The starting design is a 63-residue minibinder set against a bacterial cyclophilin-like domain-containing protein, which it meets mainly through two helices.

Target sequence: MGCAPHSTEPNPAESTENIAAMPAPAPQNSREDTANQISIRAGETVFTATLADNSSAQALKDLLRAGPLTVDLHDYNNMEKVGTLGTTLPENDERITTGPGDLILYQGNSLCIYYDTNTWDFTRLGKINGVTQAELKQALGEGDISVTLELLIPQ

Starting binder sequence: MVKISREDFIEIIRELREAQKRLAAAGDPDAEFLSRFDKENAGQKGDILEIDEEKLRKALSLP

Modelled complex:
């Protein structure tokens, strides 16, 4: 009377292998920590920026999922570059003092890249990583410039 | 021109932004006036802003 192998669904081994729970899908792609990173191309220069954790920045991220977004920026008061996004995003205005590299959503429809200090009610979208005012002014120039925003890793 | 502290004017702007939203929802072209009024003054440097008196009166008369 032999044991029926049938009933021994290798469940033990299978159960053990259910540790497939280790689908640590935590793909390292997350290790690069780029889920909230975008690139900003200005002429020959490419910056990376870290998006803020708010609904406004999330909406920008969603917009970029459709592909790169080019924004025609104009210099405003030698303090920032500003241009329309061509659409309206949710606002999260609060008193912010800007500095070099700050990415601001103004009035729901305009992207601002600050290279100087300004205090006003703004919505923060993010900040360009590791940049100085001099580097920004050099890359953005004194006049109009088009910049292209893109998710660093397509989502 | 009238002189207003940046701090005080930002509080005025907060009220004007609520009016701007109402006017925009109604399709009223004065919403655009309020948007430009905000932007024109946001670009001023310094702690004391010089505000166009006629534009300020118009802005405050809306809603």
């Amino acid at each position: 009377m032999g044991c029926a192998p049938h009933s021994t669904e290798p469940n033990p081994a299978e159960s053990t292998e259910n540790i497939a729970a280790m689908p640590a899908p935590a793909p390292q792609n997350s290790r690069e920590d780029t889920a909230n990173q975008i690139s900003i191309r200005a002429g020959e220069t490419v910056f990376t920026a870290t998006l803020a954790d708010n609904s406004s920045a999330q909406a920008l991220k969603d917009l970029l999922r459709a592909g790169p977004l080019t924004v025609d920026l104009h210099d405003y008061n030698n303090m920032e570059k500003v241009g329309t996004l061509g659409t309206t995003l949710p606002e999260n205005d609060e008193r912010i003092t800007t500095g070099p590299g700050d990415l601001i959503l103004y009035q729901g429809n305009s992207l601002c890249i600050y290279y100087d200090t300004n205090t006003w009610d703004f919505t923060r979208l993010g900040k360009i990583n590791g940049v100085t005012q001099a580097e920004l002014k050099q890359a953005l120039g004194e006049g109009d410039i088009s910049v292209t925003l893109e998710l660093l890793i397509p989502q | 021109m009238v002189k207003i502290s940046r701090e005080d004017f930002i509080e005025i702007i907060r009220e004007l932004r609520e009016a701007q939203k109402r006017l925009a929802a109604a399709g009223d072209p004065d919403a655009e006036f309020l948007s430009r009024f905000d932007k024109e003054n946001a670009g001023q440097k310094g702690d004391i802003l010089e505000i166009d008196e006629e534009k300020l009166r118009k802005a405050l008369s809306l809603p």

On the binder's first helix, Phe9, Ile10 and Ile13 lie against the target's Trp120, while Glu7, Arg14 and Arg17 form salt bridges with the target's Arg95, Asp121 and Asp93, respectively. The second helix runs past the target's Gln107, Tyr106, Tyr76 and Trp120. A loop then reaches the target's Met79, and a strand returns to Trp120. Every structure and binding outcome here comes from computation, not measurement. Each design makes one replacement in the running best, initially this starting design.

What happens with arginine in place of Lys45, a binder loop residue resting on the target's Met79? The design is more likely to bind, by the model, and becomes the running best. Arg45 keeps the Met79 contact and adds a salt bridge to the target's Asp116. Its longer reach and broad charged tip probably let it serve both neighbours.

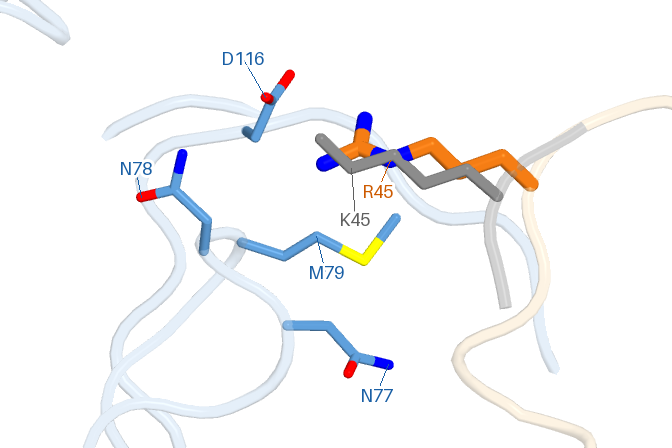
Arginine in place of Lys45, with the old side chain gray, the new one orange, and the target's Asn77, Asn78, Met79 and Asp116 blue. Here and below, any dashes link polar atoms that lie close in one sampled model; the description keeps to bonds found in a majority of the models.

Next door in the loop, the binder's Gln44 only grazes the target's Asn118, so what does isoleucine in its place do? It is predicted to diminish binding sharply, and Gln44 stays. The model finds no reliable placement for the binder, a result that so faint a contact does not explain.

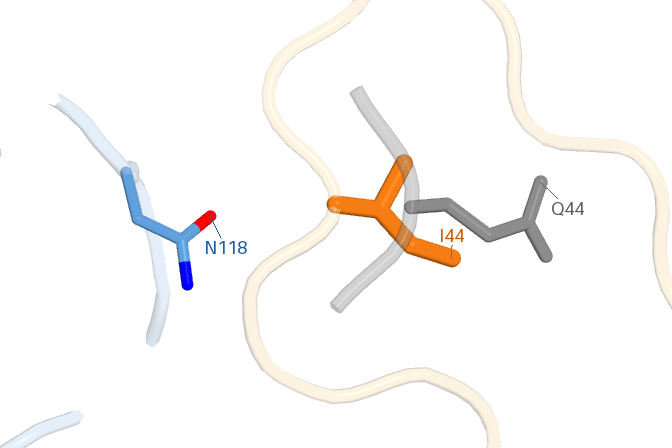
Isoleucine in place of Gln44, laid onto the earlier design's pose, beside the target's Asn118.

How does the binder fare with glutamine in place of Arg14, which lies against the target's Asp121 and forms a salt bridge with it? By the model, it is far less likely to bind, so the arginine remains. Gln14 finds no lasting partner, and the binder shifts on the target. A neutral amide cannot supply the charge pairing that seems to help locate the first helix.

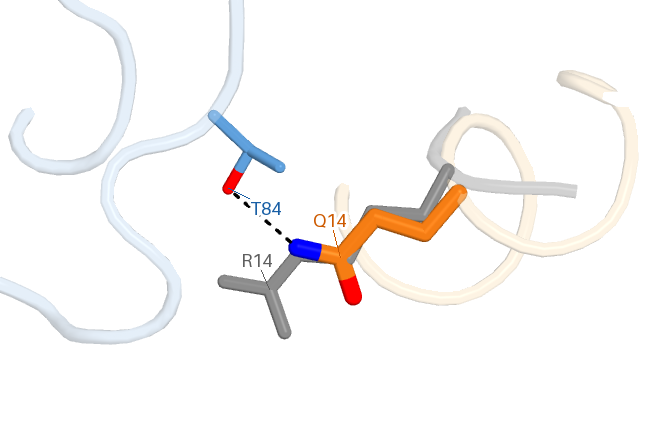
Glutamine in place of Arg14, with the old binder laid onto the new pose and the target's Thr84 drawn.

What about serine in place of the binder's Gln44, with its slight touch on the target's Asn118? This is predicted to diminish binding greatly and is dropped. Again no trustworthy pose emerges. Since a small polar side chain fails as a branched hydrophobic one does, glutamine may support the loop's own shape, though the target contacts cannot show this.

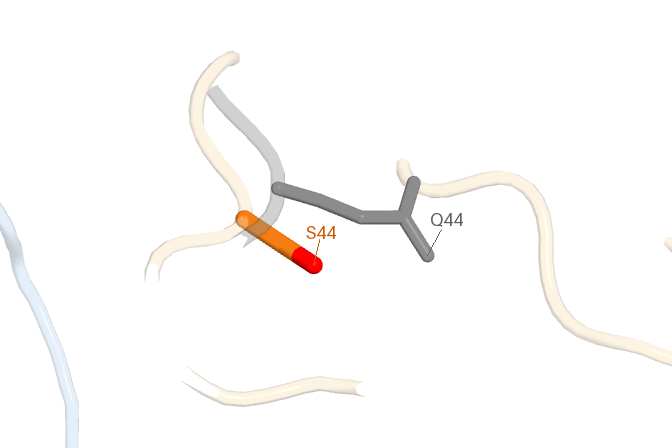
Serine in place of Gln44, laid onto the earlier design's pose, with no target residue near enough to draw.

The binder's Arg45 touches the target's Met79 and pairs with Asp116; what comes of leucine in its place? The model makes this design less likely to bind, and Arg45 is retained. Leucine might seem a natural partner for methionine, yet it holds no consistent contact with the target. It is probably too short, and it has no charge to offer Asp116.

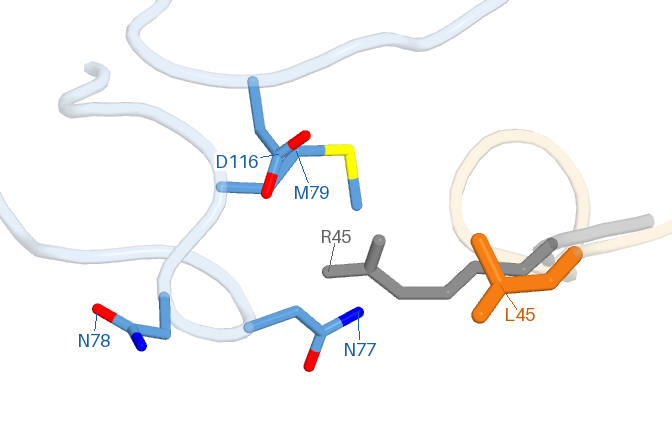
Leucine in place of Arg45, near the target's Asn77, Asn78, Met79 and Asp116.

On the binder's strand, what follows from tyrosine in place of Leu49, which sits against the target's Trp120? The replacement is predicted to diminish binding steeply and is set aside. Tyr49 still meets Trp120, but the binder's Arg6 loses its hydrogen bond to the backbone of the target's Thr119, and the binder's Arg17 loses a salt bridge to the target's Asp121. The larger ring may nudge the first helix out of position.

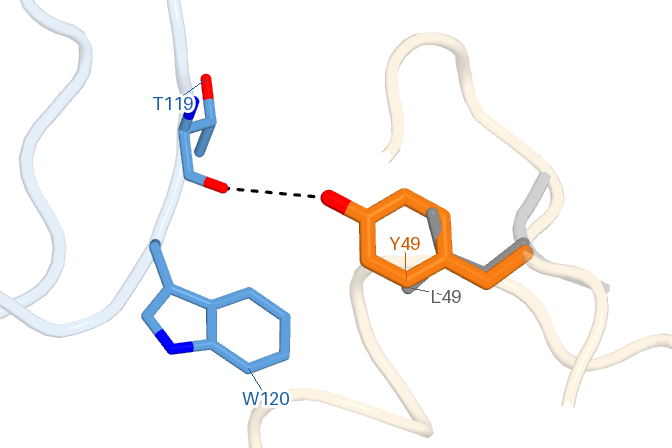
Tyrosine in place of Leu49, beside the target's Thr119 and Trp120.

How does tryptophan do in place of the binder's Arg45, the partner of the target's Met79 and Asp116? The design is much less likely to bind, by the model, and the running best stands. No dependable pose is found. Taken with lysine and leucine, this suggests that the site suits a long, flexible, positive side chain better than hydrophobic bulk.

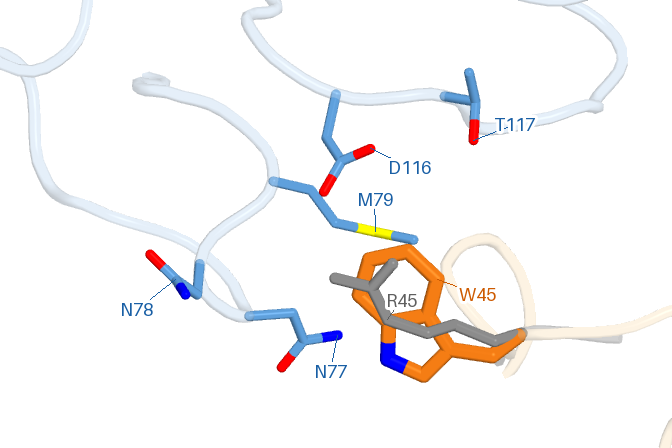
Tryptophan in place of Arg45, laid onto the earlier design's pose, near the target's Asn77, Asn78, Met79, Asp116 and Thr117.

The binder's Arg17 now forms salt bridges with the target's Asp93 and Asp121 and hydrogen bonds to the Asp121 backbone, so what is the effect of histidine in its place? It is predicted to diminish binding heavily and is not kept. His17 hydrogen bonds to the target's Glu91 instead, and the binder's pose changes. Shorter and mostly uncharged, histidine cannot reproduce the salt bridges on which this version of the binder appears to lean.

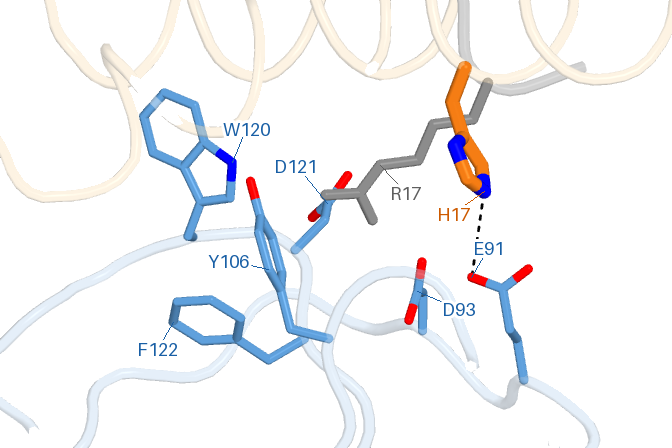
Histidine in place of Arg17, with the target's Glu91, Asp93, Tyr106, Trp120, Asp121 and Phe122.

In the binder's second helix, Ala42 touches the target's Trp120 and hydrogen bonds through its backbone to Asn118; what does arginine in its place bring? It is predicted to boost binding greatly, giving a new running best. Arg42 keeps both contacts, lies against the target's Tyr76 and Tyr106, hydrogen bonds to Tyr114 and forms a salt bridge with Glu80. It appears to fill a pocket that alanine leaves vacant, with aromatic walls for its long stem and an acid for its tip.

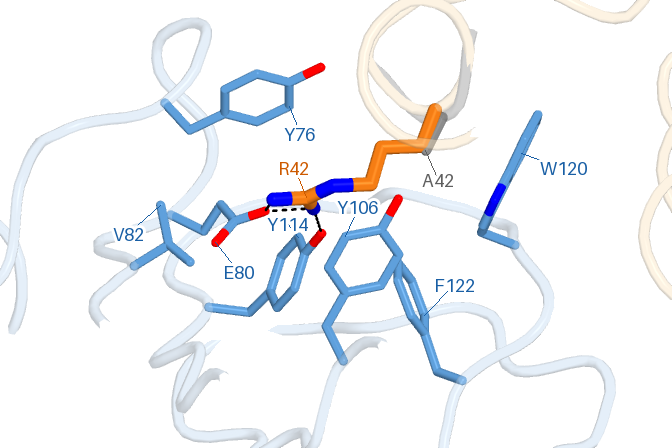
Arginine in place of Ala42, among the target's Tyr76, Glu80, Val82, Tyr106, Tyr114, Trp120 and Phe122.

With Arg42 present, what happens with histidine in place of the binder's Arg17, still paired with the target's Asp93 and Asp121? The design is about as likely to bind, by the model, and Arg17 stays. His17 hydrogen bonds to the target's Glu91 and rests against both Glu91 and Gln107. The same replacement is costly without Arg42, so the new anchor probably makes the salt bridges at position 17 dispensable.

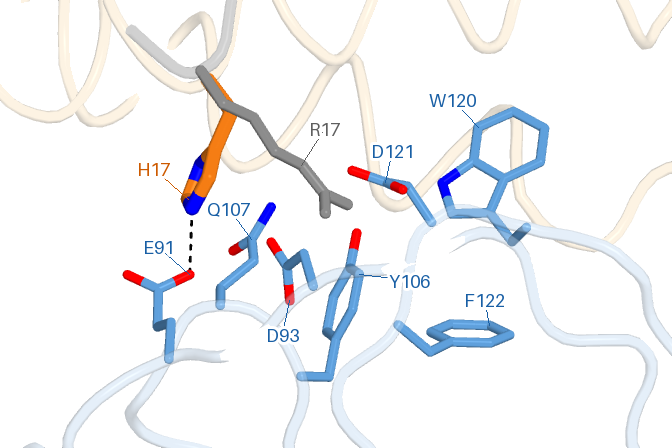
Histidine in place of Arg17 in the Arg42 design, with the target's Glu91, Asp93, Tyr106, Gln107, Trp120, Asp121 and Phe122.

What about alanine in place of Ile13, which presses on the target's Trp120 from the binder's first helix? This is predicted to boost binding, and it joins the running best. Ala13 hardly reaches Trp120, but the binder's Arg17 leaves the target's Asp93 for Gln107, and the binder's Lys21 gains a salt bridge with the target's Glu91. Removing bulk may let the helix settle more comfortably, which would outweigh the lost packing.

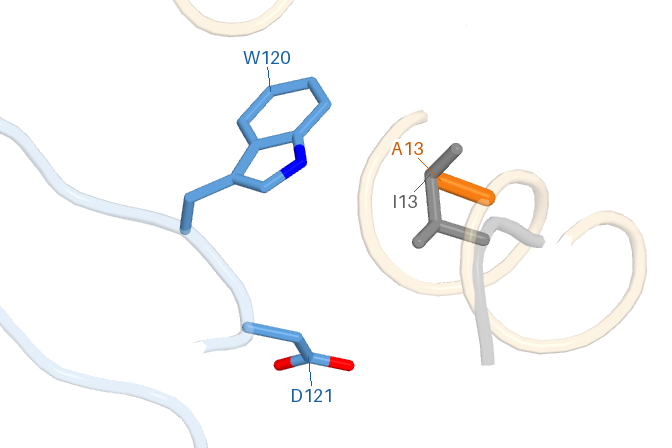
Alanine in place of Ile13, near the target's Trp120 and Asp121.

The binder's Arg17 now pairs with the target's Glu91, lies against Gln107 and hydrogen bonds to its backbone; how does methionine fare in its place? Predicted binding is essentially unchanged, and the arginine is retained. Met17 keeps only the packing against Gln107. As with histidine, a positive charge here seems optional once Arg42 is present.

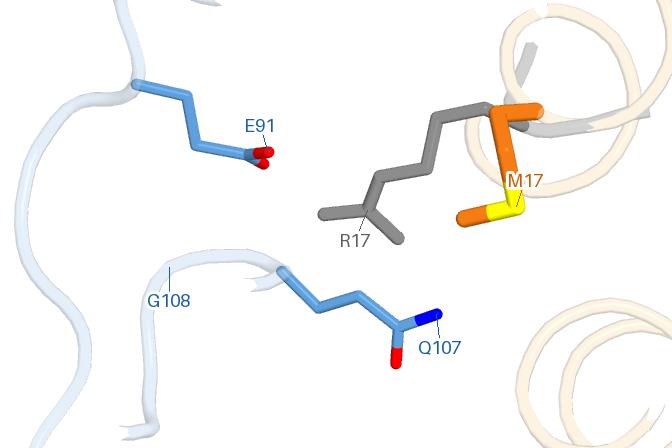
Methionine in place of Arg17, near the target's Glu91, Gln107 and Gly108.

What does alanine do in place of Asn41, which rests on the target's Trp120 from the binder's second helix? The model finds the design no more or less likely to bind, so Asn41 remains. Ala41 still meets the tryptophan, suggesting that the asparagine's amide contributes little.

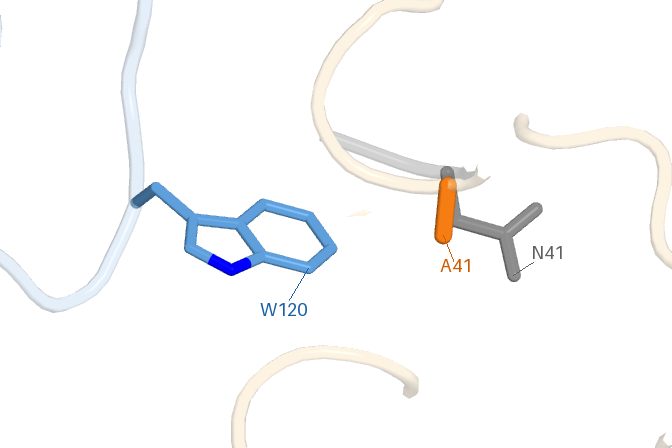
Alanine in place of Asn41, beside the target's Trp120.

The binder's Gly43 makes a backbone hydrogen bond to the target's Asn77, so what comes of leucine in its place? The replacement is predicted to diminish binding and is left behind. Leu43 keeps that bond and lies against the target's Tyr76, but the binder's Lys39 loses its backbone hydrogen bond to that tyrosine, and Arg42 loses its packing there. The added side chain seems to displace more useful contacts.

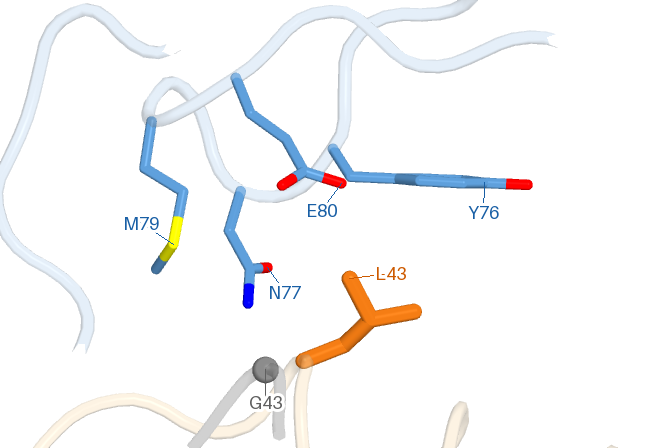
Leucine in place of Gly43, near the target's Tyr76, Asn77, Met79 and Glu80.

What happens with lysine in place of the binder's Arg42, which sits among the target's Tyr76, Tyr106, Trp120 and Phe122 and bonds to Glu80, Tyr114 and Asn118? By the model, binding is about equally likely, and Arg42 carries on. Lys42 reproduces all of these contacts. The pocket apparently asks for a long stem with a positive tip, which either residue provides.

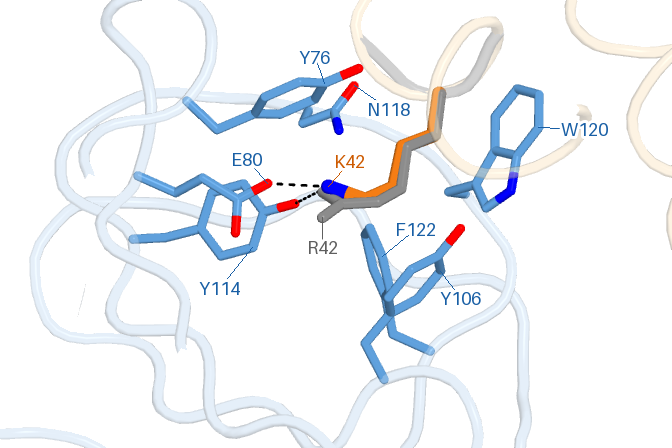
Lysine in place of Arg42, among the target's Tyr76, Glu80, Tyr106, Tyr114, Asn118, Trp120 and Phe122.

How does glutamine do in place of the binder's Leu49, the strand's contact with the target's Trp120? It is predicted to leave binding much as it is, and Leu49 stays. Gln49 only brushes Trp120, while the binder's Arg6 and Ala13 come to lie against that ring. This position may tolerate lighter contact better than added bulk, although tyrosine was tried before Arg42 arrived.

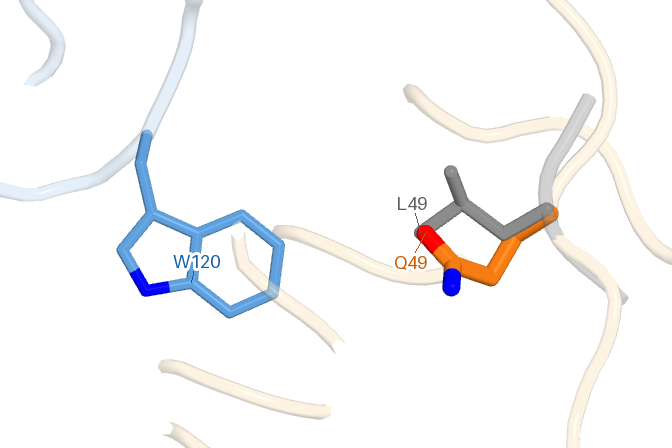
Glutamine in place of Leu49, beside the target's Trp120.

The binder's Asp38 touches and hydrogen bonds to both Tyr106 and Trp120 of the target; what follows from threonine in its place? The design is far less likely to bind, by the model, and is discarded. Thr38 makes neither bond, and the binder's Ser35 and Lys39 lose their backbone hydrogen bonds to the target's Gln107 and Tyr106. A lone hydroxyl probably cannot bridge the two rings as a carboxylate does.

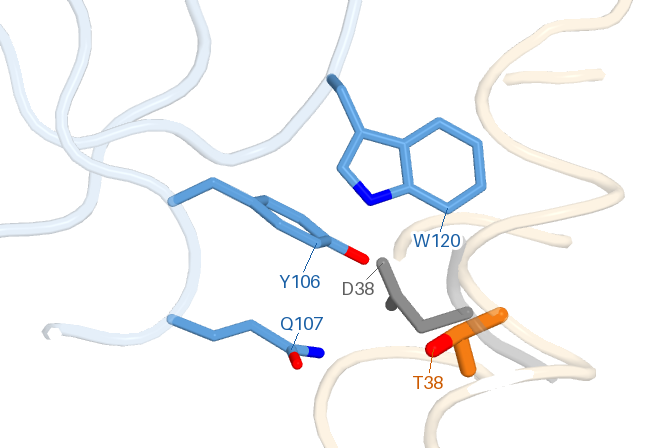
Threonine in place of Asp38, near the target's Tyr106, Gln107 and Trp120.

What about aspartate in place of the binder's Glu40, which just skims the target's Tyr76? Predicted binding holds about level, and Glu40 is kept. Asp40 is equally peripheral and carries the same charge, so the shortening seems to matter little.

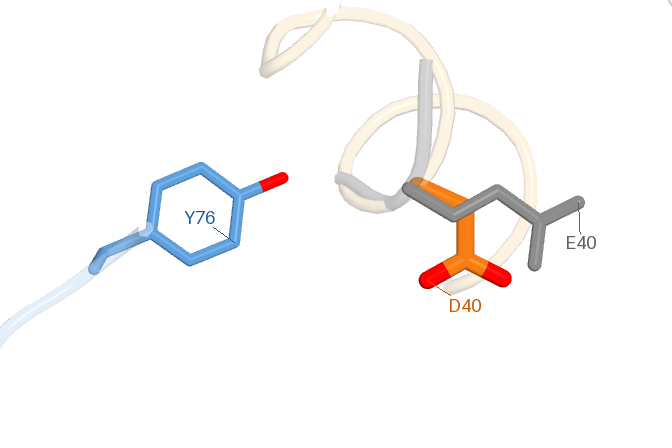
Aspartate in place of Glu40, near the target's Tyr76.

What is the effect of glutamate in place of the binder's Asp38, the bridge between the target's Tyr106 and Trp120? It is predicted to diminish binding, though less than threonine does, and Asp38 stays. Glu38 keeps both hydrogen bonds, but the binder's Lys39 and Asn41 lose their packing against the target's Tyr76 and Trp120, respectively. The extra carbon may hold the helix slightly away, so length appears to matter along with the carboxylate.

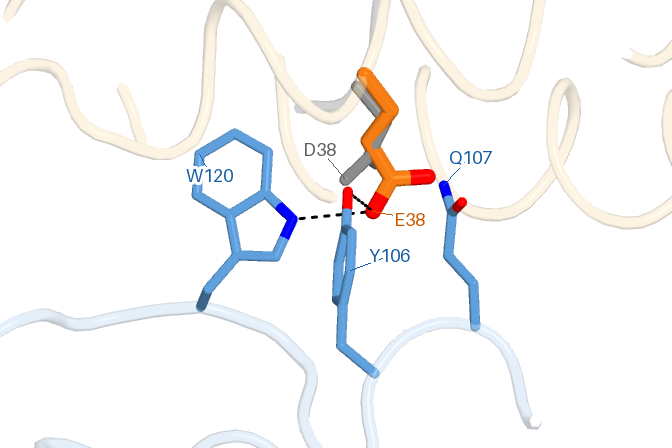
Glutamate in place of Asp38, near the target's Tyr106, Gln107 and Trp120.

The best design overall carries arginine in place of Lys45, arginine in place of Ala42 and alanine in place of Ile13. By the model, it is far more likely to bind than the starting design, and its interface is predicted with confidence.

Final binder sequence: MVKISREDFIEIARELREAQKRLAAAGDPDAEFLSRFDKENRGQRGDILEIDEEKLRKALSLP

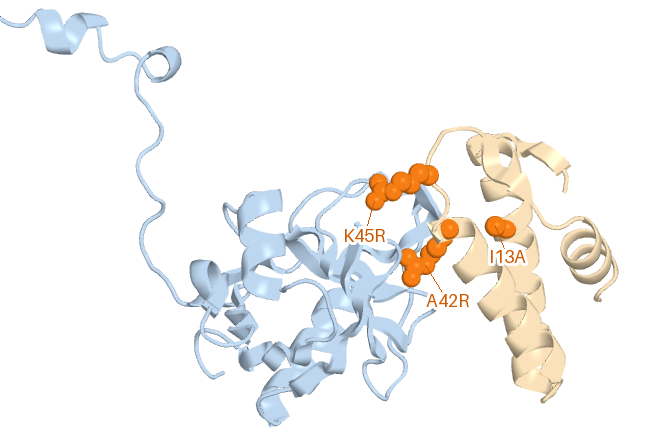
The whole final complex, with the target pale blue, the binder pale orange and the side chains that differ from the start as orange spheres.

The predictions favor a binder anchored by its second helix and the loop that follows. Position 42 calls for arginine or lysine, reaching between the target's aromatic rings to Glu80. Position 38 does best with aspartate, bridging the target's Tyr106 and Trp120, and position 45 with arginine, spanning the target's Met79 and Asp116. On the first helix, the predictions favor arginine at 14, facing the target's Asp121, and alanine over isoleucine at 13, beside the target's Trp120.

With Arg42 present, binder positions 17, 40 and 41 accept the replacements tried, and 49 accepts glutamine, without predicted gain. The model disfavors hydrophobic side chains at 45, leucine at 43, tyrosine at 49, and threonine or glutamate at 38. It also favors keeping the binder's Gln44, even though that residue scarcely meets the target.